# Reading a minibinder interface on a DUF4359 protein

The surface that the binder covers is a largely hydrophobic helix with an adjoining strand and loops. It belongs to the target, a DUF4359 domain-containing protein from Geobacteraceae.

Target sequence: MKRYRTPLILLAALALLAVTNPSFDRHKEKIAKQAREESGIISAAVGALRNELGFLRYRNYLICSVTVAKVGQPHLVSIGALGMVMVVSAD

Starting binder, 83 residues: SEEELAEEFLSYKEQIRKLKKAMKKELGMSEEEFGDLSEKLFEQVLEENPEYDPNDPEDFHKAVKILYKKLRKFYKKELKKAQ

All structures and outcomes here come from computation, not experiment. Each mutant is made from, and compared with, the best binder so far: the working design.

## 1. Position 43

Would E to Y at position 43 mature affinity?

Prediction: No, affinity stays flat. The glutamate in helix 2 has no stable contact, while tyrosine hydrogen-bonds to the backbone of target G72. That bond brings no evident gain, so the starting binder stays.

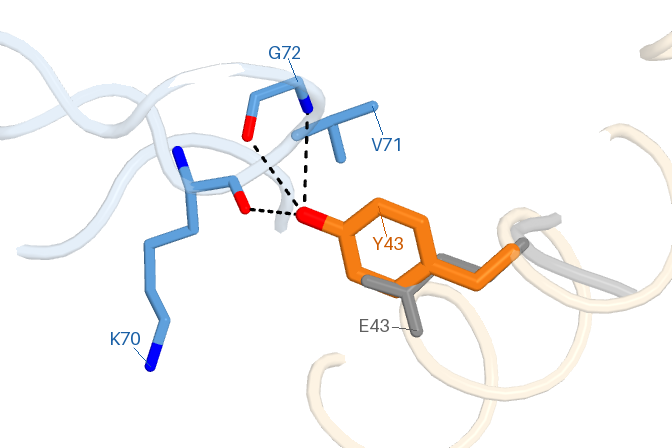
E to Y at position 43 near target K70, V71 and G72, with the old side chain gray, the new orange and target residues blue. In every panel, a dashed line is a polar contact in that particular model; only those that persist from model to model count as bonds in the text.

## 2. Positions 13 and 16

After K to A at position 13 and I to A at position 16, does the binder hold more or less avidly?

Prediction: Apparently neither. In helix 1, A13 keeps target L49 but loses A48 and E52, while A16 still meets target E52 and L53. Neither long side chain seems essential, but the mutant is not adopted.

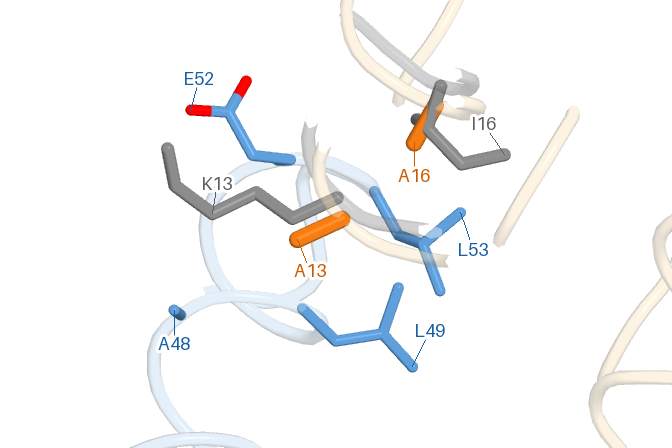
Alanine substitutions at positions 13 and 16, with target A48, L49, E52 and L53.

## 3. Positions 6 and 20

With A to G at position 6 and K to L at position 20, is the binder stronger or weaker?

Prediction: Weaker. G6 loses target I41 and only grazes I42, and L20 forfeits lysine's salt bridge and backbone hydrogen bond to target E52. Either loss could matter, as could glycine's tendency to loosen helices.

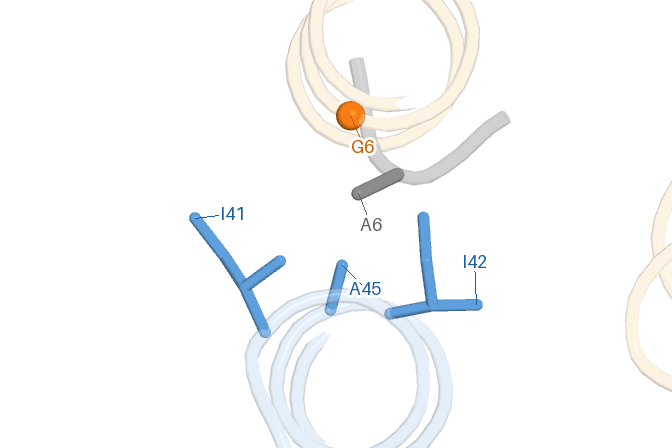
A to G at position 6, with target I41, I42 and A45.

## 4. Position 47

Does E to K at position 47 count as affinity maturation?

Prediction: No, affinity holds level. Neither side chain at this helix 2 position steadily touches the target, which probably explains the indifference to charge. E47 stays.

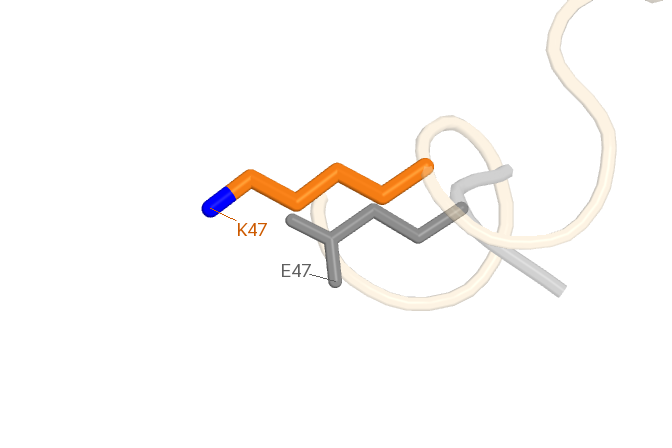
E to K at position 47, with no target residue close enough to draw.

## 5. Positions 36 and 67

Do D to N at position 36 and L to Y at position 67 make binding more or less avid?

Prediction: Less avid, it seems. The salt bridge to target R57 becomes a neutral hydrogen bond. Y67, in helix 3, still meets target L53, but binder S38 stops packing there. Lost charge or added bulk could be responsible.

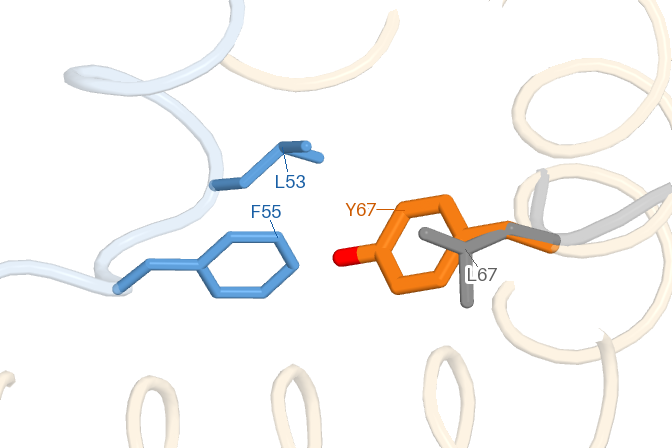
L to Y at position 67, with target L53 and F55.

## 6. Positions 12 and 34

Is the mutant with Y to F at position 12 and F to I at position 34 stronger or weaker?

Prediction: Weaker. F12 only brushes target L49, where tyrosine packs, and I34 loses a light touch on target E52 and L53. Binder S38 also lets go of L53, suggesting that helix 2 sits less snugly.

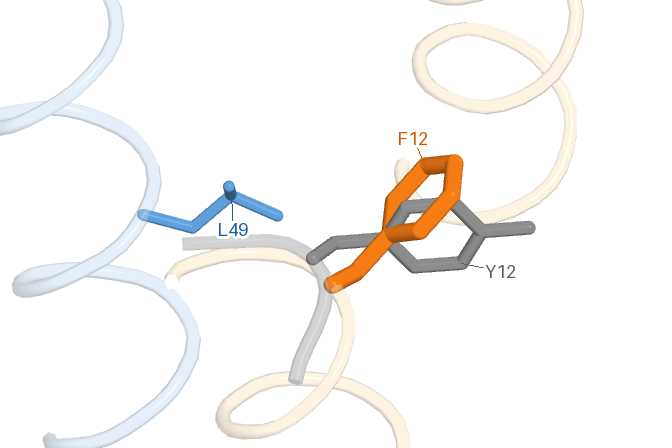
Y to F at position 12, with target L49.

## 7. Positions 12 and 42

Would Y to W at position 12 with F to Y at position 42 mature affinity?

Prediction: Yes, affinity matures, and this becomes the working design. W12 keeps target L49, Y42 keeps target F55 and V71, and binder P54 loses its backbone hydrogen bond to target R50. The larger side chains may fit better, but the contacts do not explain the gain.

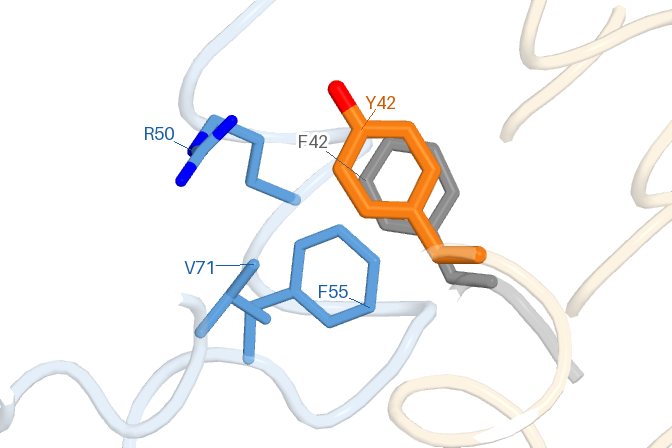
F to Y at position 42, with target R50, F55 and V71.

## 8. Positions 12 and 34

After W to Y at position 12 and F to I at position 34, is binding more or less avid?

Prediction: Less avid, apparently. Y12 still meets target L49, but I34 loses phenylalanine's packing on target L53. Both mutants with I34 fare worse, which casts suspicion on it without isolating it.

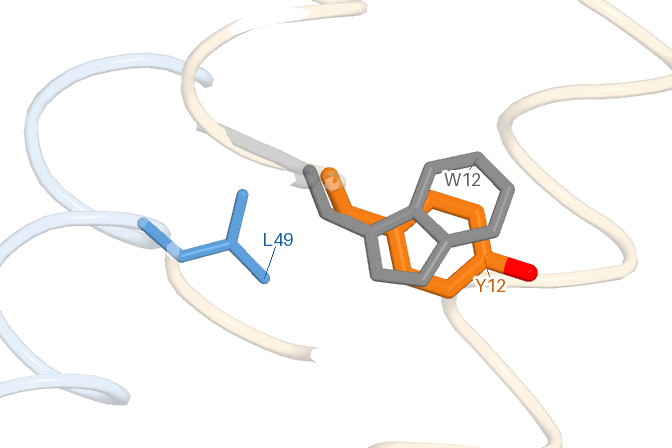
W to Y at position 12, with target L49.

## 9. Position 39

Does E to I at position 39 give a stronger or weaker binder?

Prediction: Stronger, so I39 is carried forward. In the working design, the helix 2 glutamate touches target V71 and forms a salt bridge with target K70. Isoleucine gives up K70 and packs on target F55 and V71. Covering that nonpolar patch is probably worth more than an ion pair competing with water.

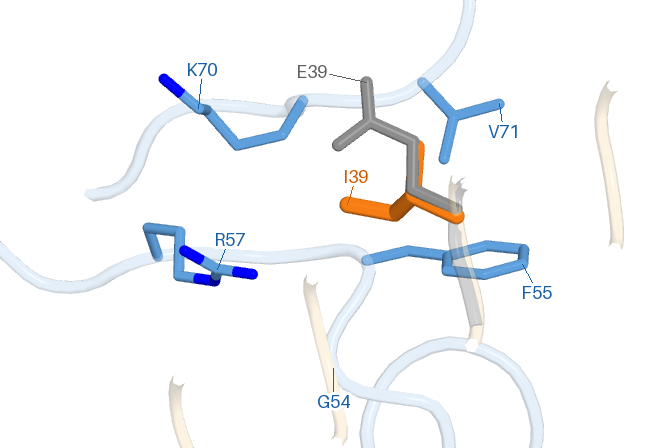
E to I at position 39, with target F55, K70 and V71.

## 10. Positions 16 and 39

Would I to Y at position 16 with I to D at position 39 be affinity-maturing?

Prediction: No, affinity erodes sharply. Y16 keeps target L53 but trades E52 for L49, while D39 scarcely reaches target F55, K70 and V71. A short, charged side chain probably suits that patch poorly, though the tyrosine may also contribute.

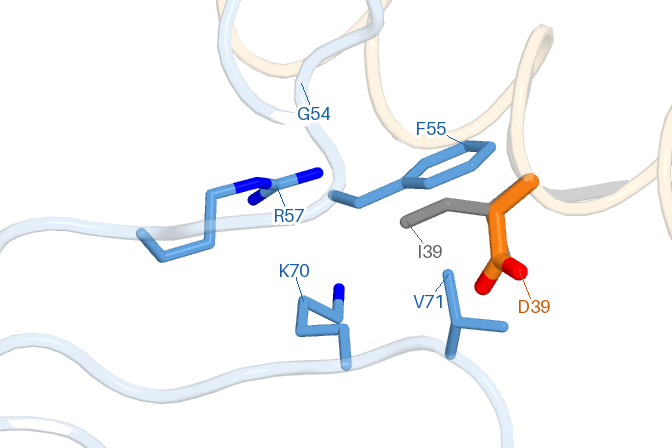
I to D at position 39, with target F55, K70 and V71.

## 11. Positions 36 and 42

After D to K at position 36 and Y to M at position 42, does the binder hold more or less avidly?

Prediction: Less avidly, it seems. K36 loses the salt bridge to target R57, which would tend to repel it. M42 keeps target F55 but loses V71. Either mutation could account for the decline.

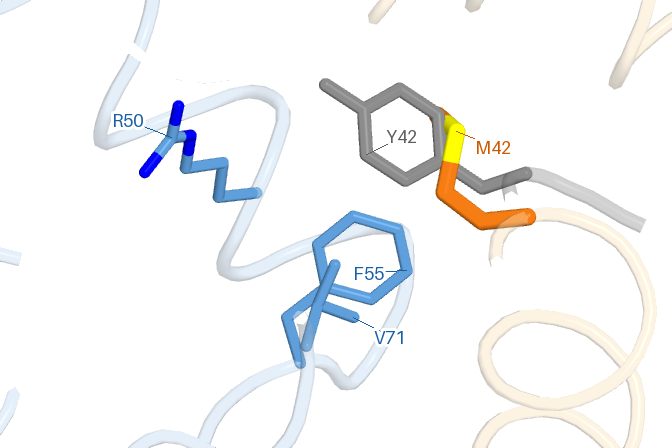
Y to M at position 42, with target R50, F55 and V71.

## 12. Positions 5 and 43

Is the mutant with L to E at position 5 and E to Y at position 43 stronger or weaker?

Prediction: Stronger, and both mutations join the working design. E5, in helix 1, packs on target I42 as leucine does, and Y43 turns a faint contact with target G72 into a backbone hydrogen bond. Y43 alone is neutral in the starting binder, so the gain may reflect E5, the changed surroundings or the combination.

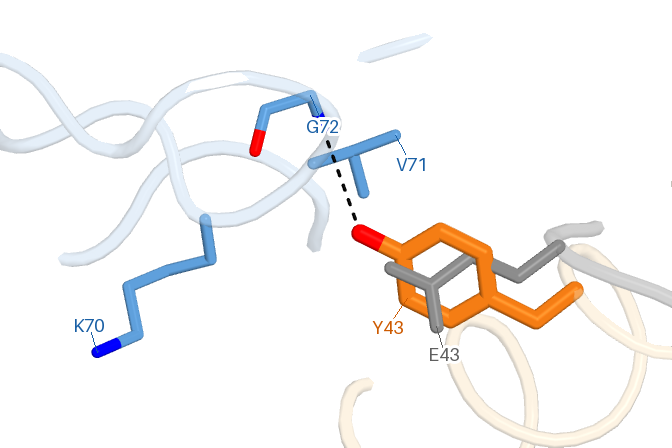
E to Y at position 43, with target K70, V71 and G72.

## 13. Position 64

Would V to L at position 64 mature affinity?

Prediction: No, affinity stays flat. Both side chains pack from helix 3 against target L49, so the extra carbon seems to add little. V64 remains.

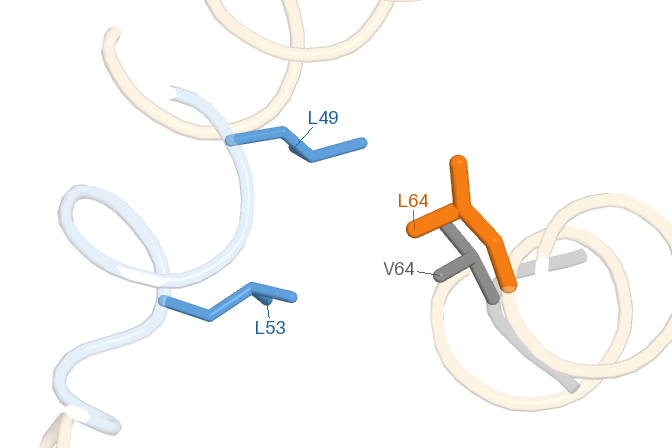
V to L at position 64, with target L49 and L53.

## 14. Positions 6 and 42

Do A to V at position 6 and Y to H at position 42 make binding more or less avid?

Prediction: Apparently neither, and the working design stands. V6 adds target A45 to I41 and I42, while H42 keeps target F55 but loses V71. These effects may cancel, or both may be small.

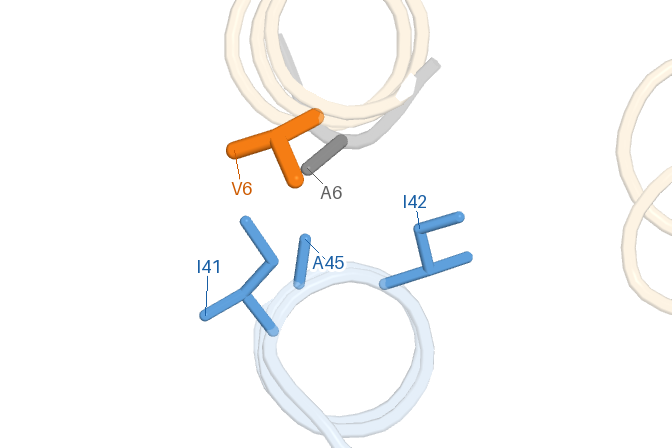
A to V at position 6, with target I41, I42 and A45.

## 15. Positions 9 and 13

With F to E at position 9 and K to L at position 13, is the binder stronger or weaker?

Prediction: Much weaker. F9, in helix 1, covers target I42, A45 and V46; glutamate meets A45 and L49 instead, and binder W12 and V64 lose L49. L13 keeps all of lysine's partners. Charge on this hydrophobic face is the likelier culprit, though it is not tested alone.

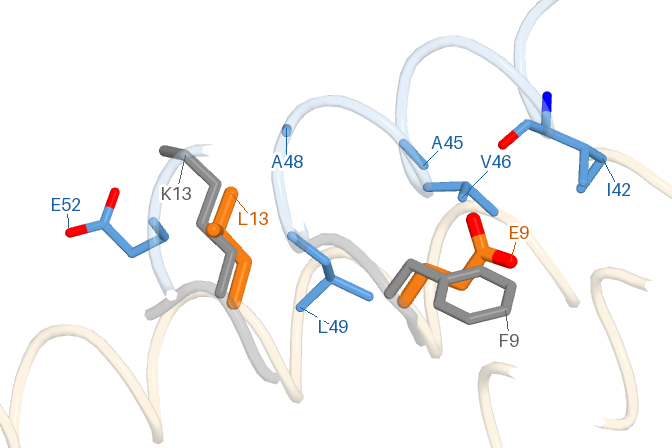
F to E at position 9 and K to L at position 13, with target I42, A45, V46 and L49.

## 16. Position 10

Is L to K at position 10 an affinity-maturing mutation?

Prediction: No, affinity is about the same. Leucine packs on target A45 and lysine only skims it, suggesting a dispensable contact. L10 is retained.

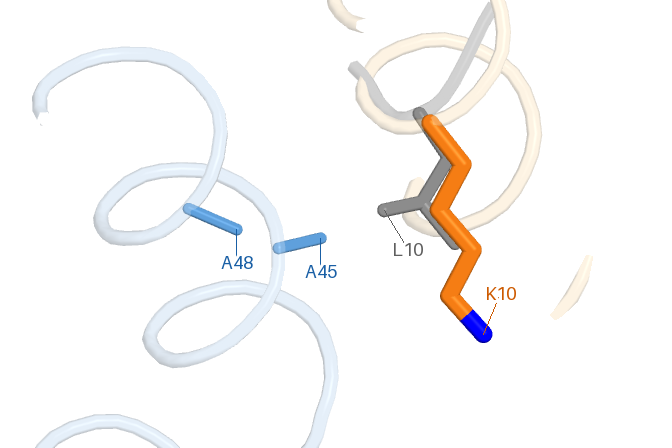
L to K at position 10, with target A45 and A48.

## 17. Positions 36 and 60

After D to E at position 36 and F to P at position 60, is binding more or less avid?

Prediction: Less avid, it seems. The salt bridge moves from target R57 to K70. F60 spans target V46, L49 and R50, whereas proline reaches only V46 and may distort helix 3. Their effects cannot be separated.

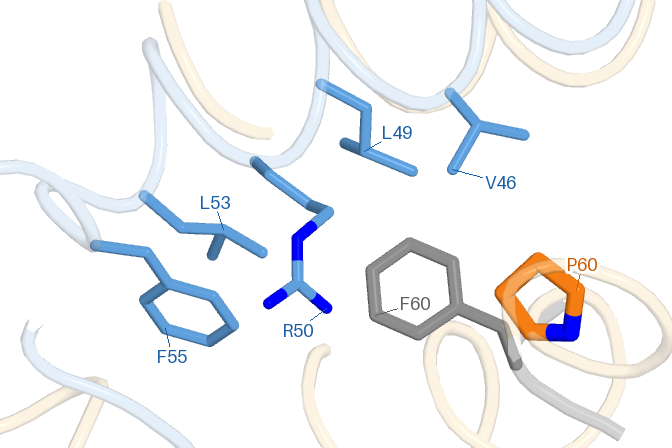
F to P at position 60, with target V46, L49 and R50.

## 18. Positions 16 and 38

Do I to W at position 16 and S to L at position 38 give a stronger or weaker binder?

Prediction: Far weaker. Like tyrosine, W16 trades target E52 for L49. L38 loses serine's hydrogen bond to the backbone of target L53, and binder F34 and L67 lose L53 too. Crowding around that leucine is a plausible cause.

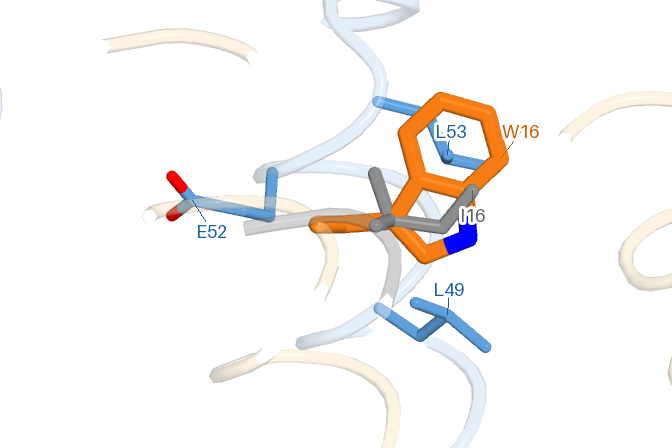
I to W at position 16, with target L49, E52 and L53.

## What this target wants

The best design is mutant 12, carrying E5, W12, I39, Y42 and Y43. It is predicted to bind far better than the start, with a confidently modelled interface.

Final sequence: SEEEEAEEFLSWKEQIRKLKKAMKKELGMSEEEFGDLSIKLYYQVLEENPEYDPNDPEDFHKAVKILYKKLRKFYKKELKKAQ

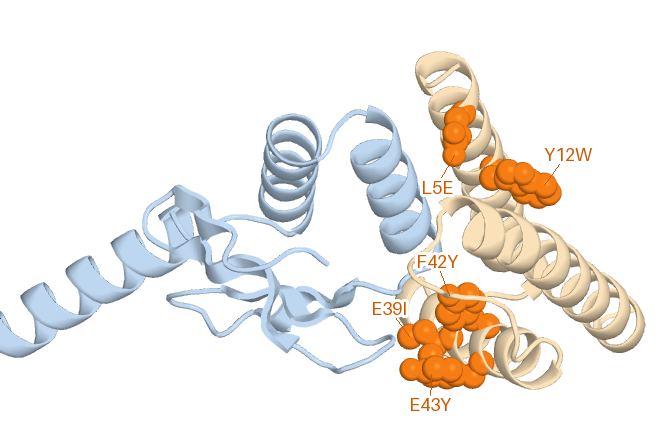
The final complex, with the target pale blue, the binder pale orange and side chains that differ from the start as orange spheres.

The predictions favor hydrophobic cover for the target helix from I42 to L53, supplied by binder aromatics F9, W12, F34 and F60. They also favor a nonpolar side chain at binder position 39, against target F55 and V71, with Y42 alongside. Only I39 earns its gain alone; the other preferences are inferred from paired mutations.

Among polar contacts, the predictions favor keeping binder K20 with target E52, D36 with target R57, and the small S38 bonded to the backbone of target L53. Binder Y43 adds a bond to target G72, of uncertain value alone.

Binder positions 10, 47 and 64 tolerate the substitutions tried. The features to avoid, each seen in a mutant predicted to bind worse, are acidic residues at binder positions 9 and 39, large aromatics at 16, leucine at 38, isoleucine at 34, and helix breakers at 6 and 60.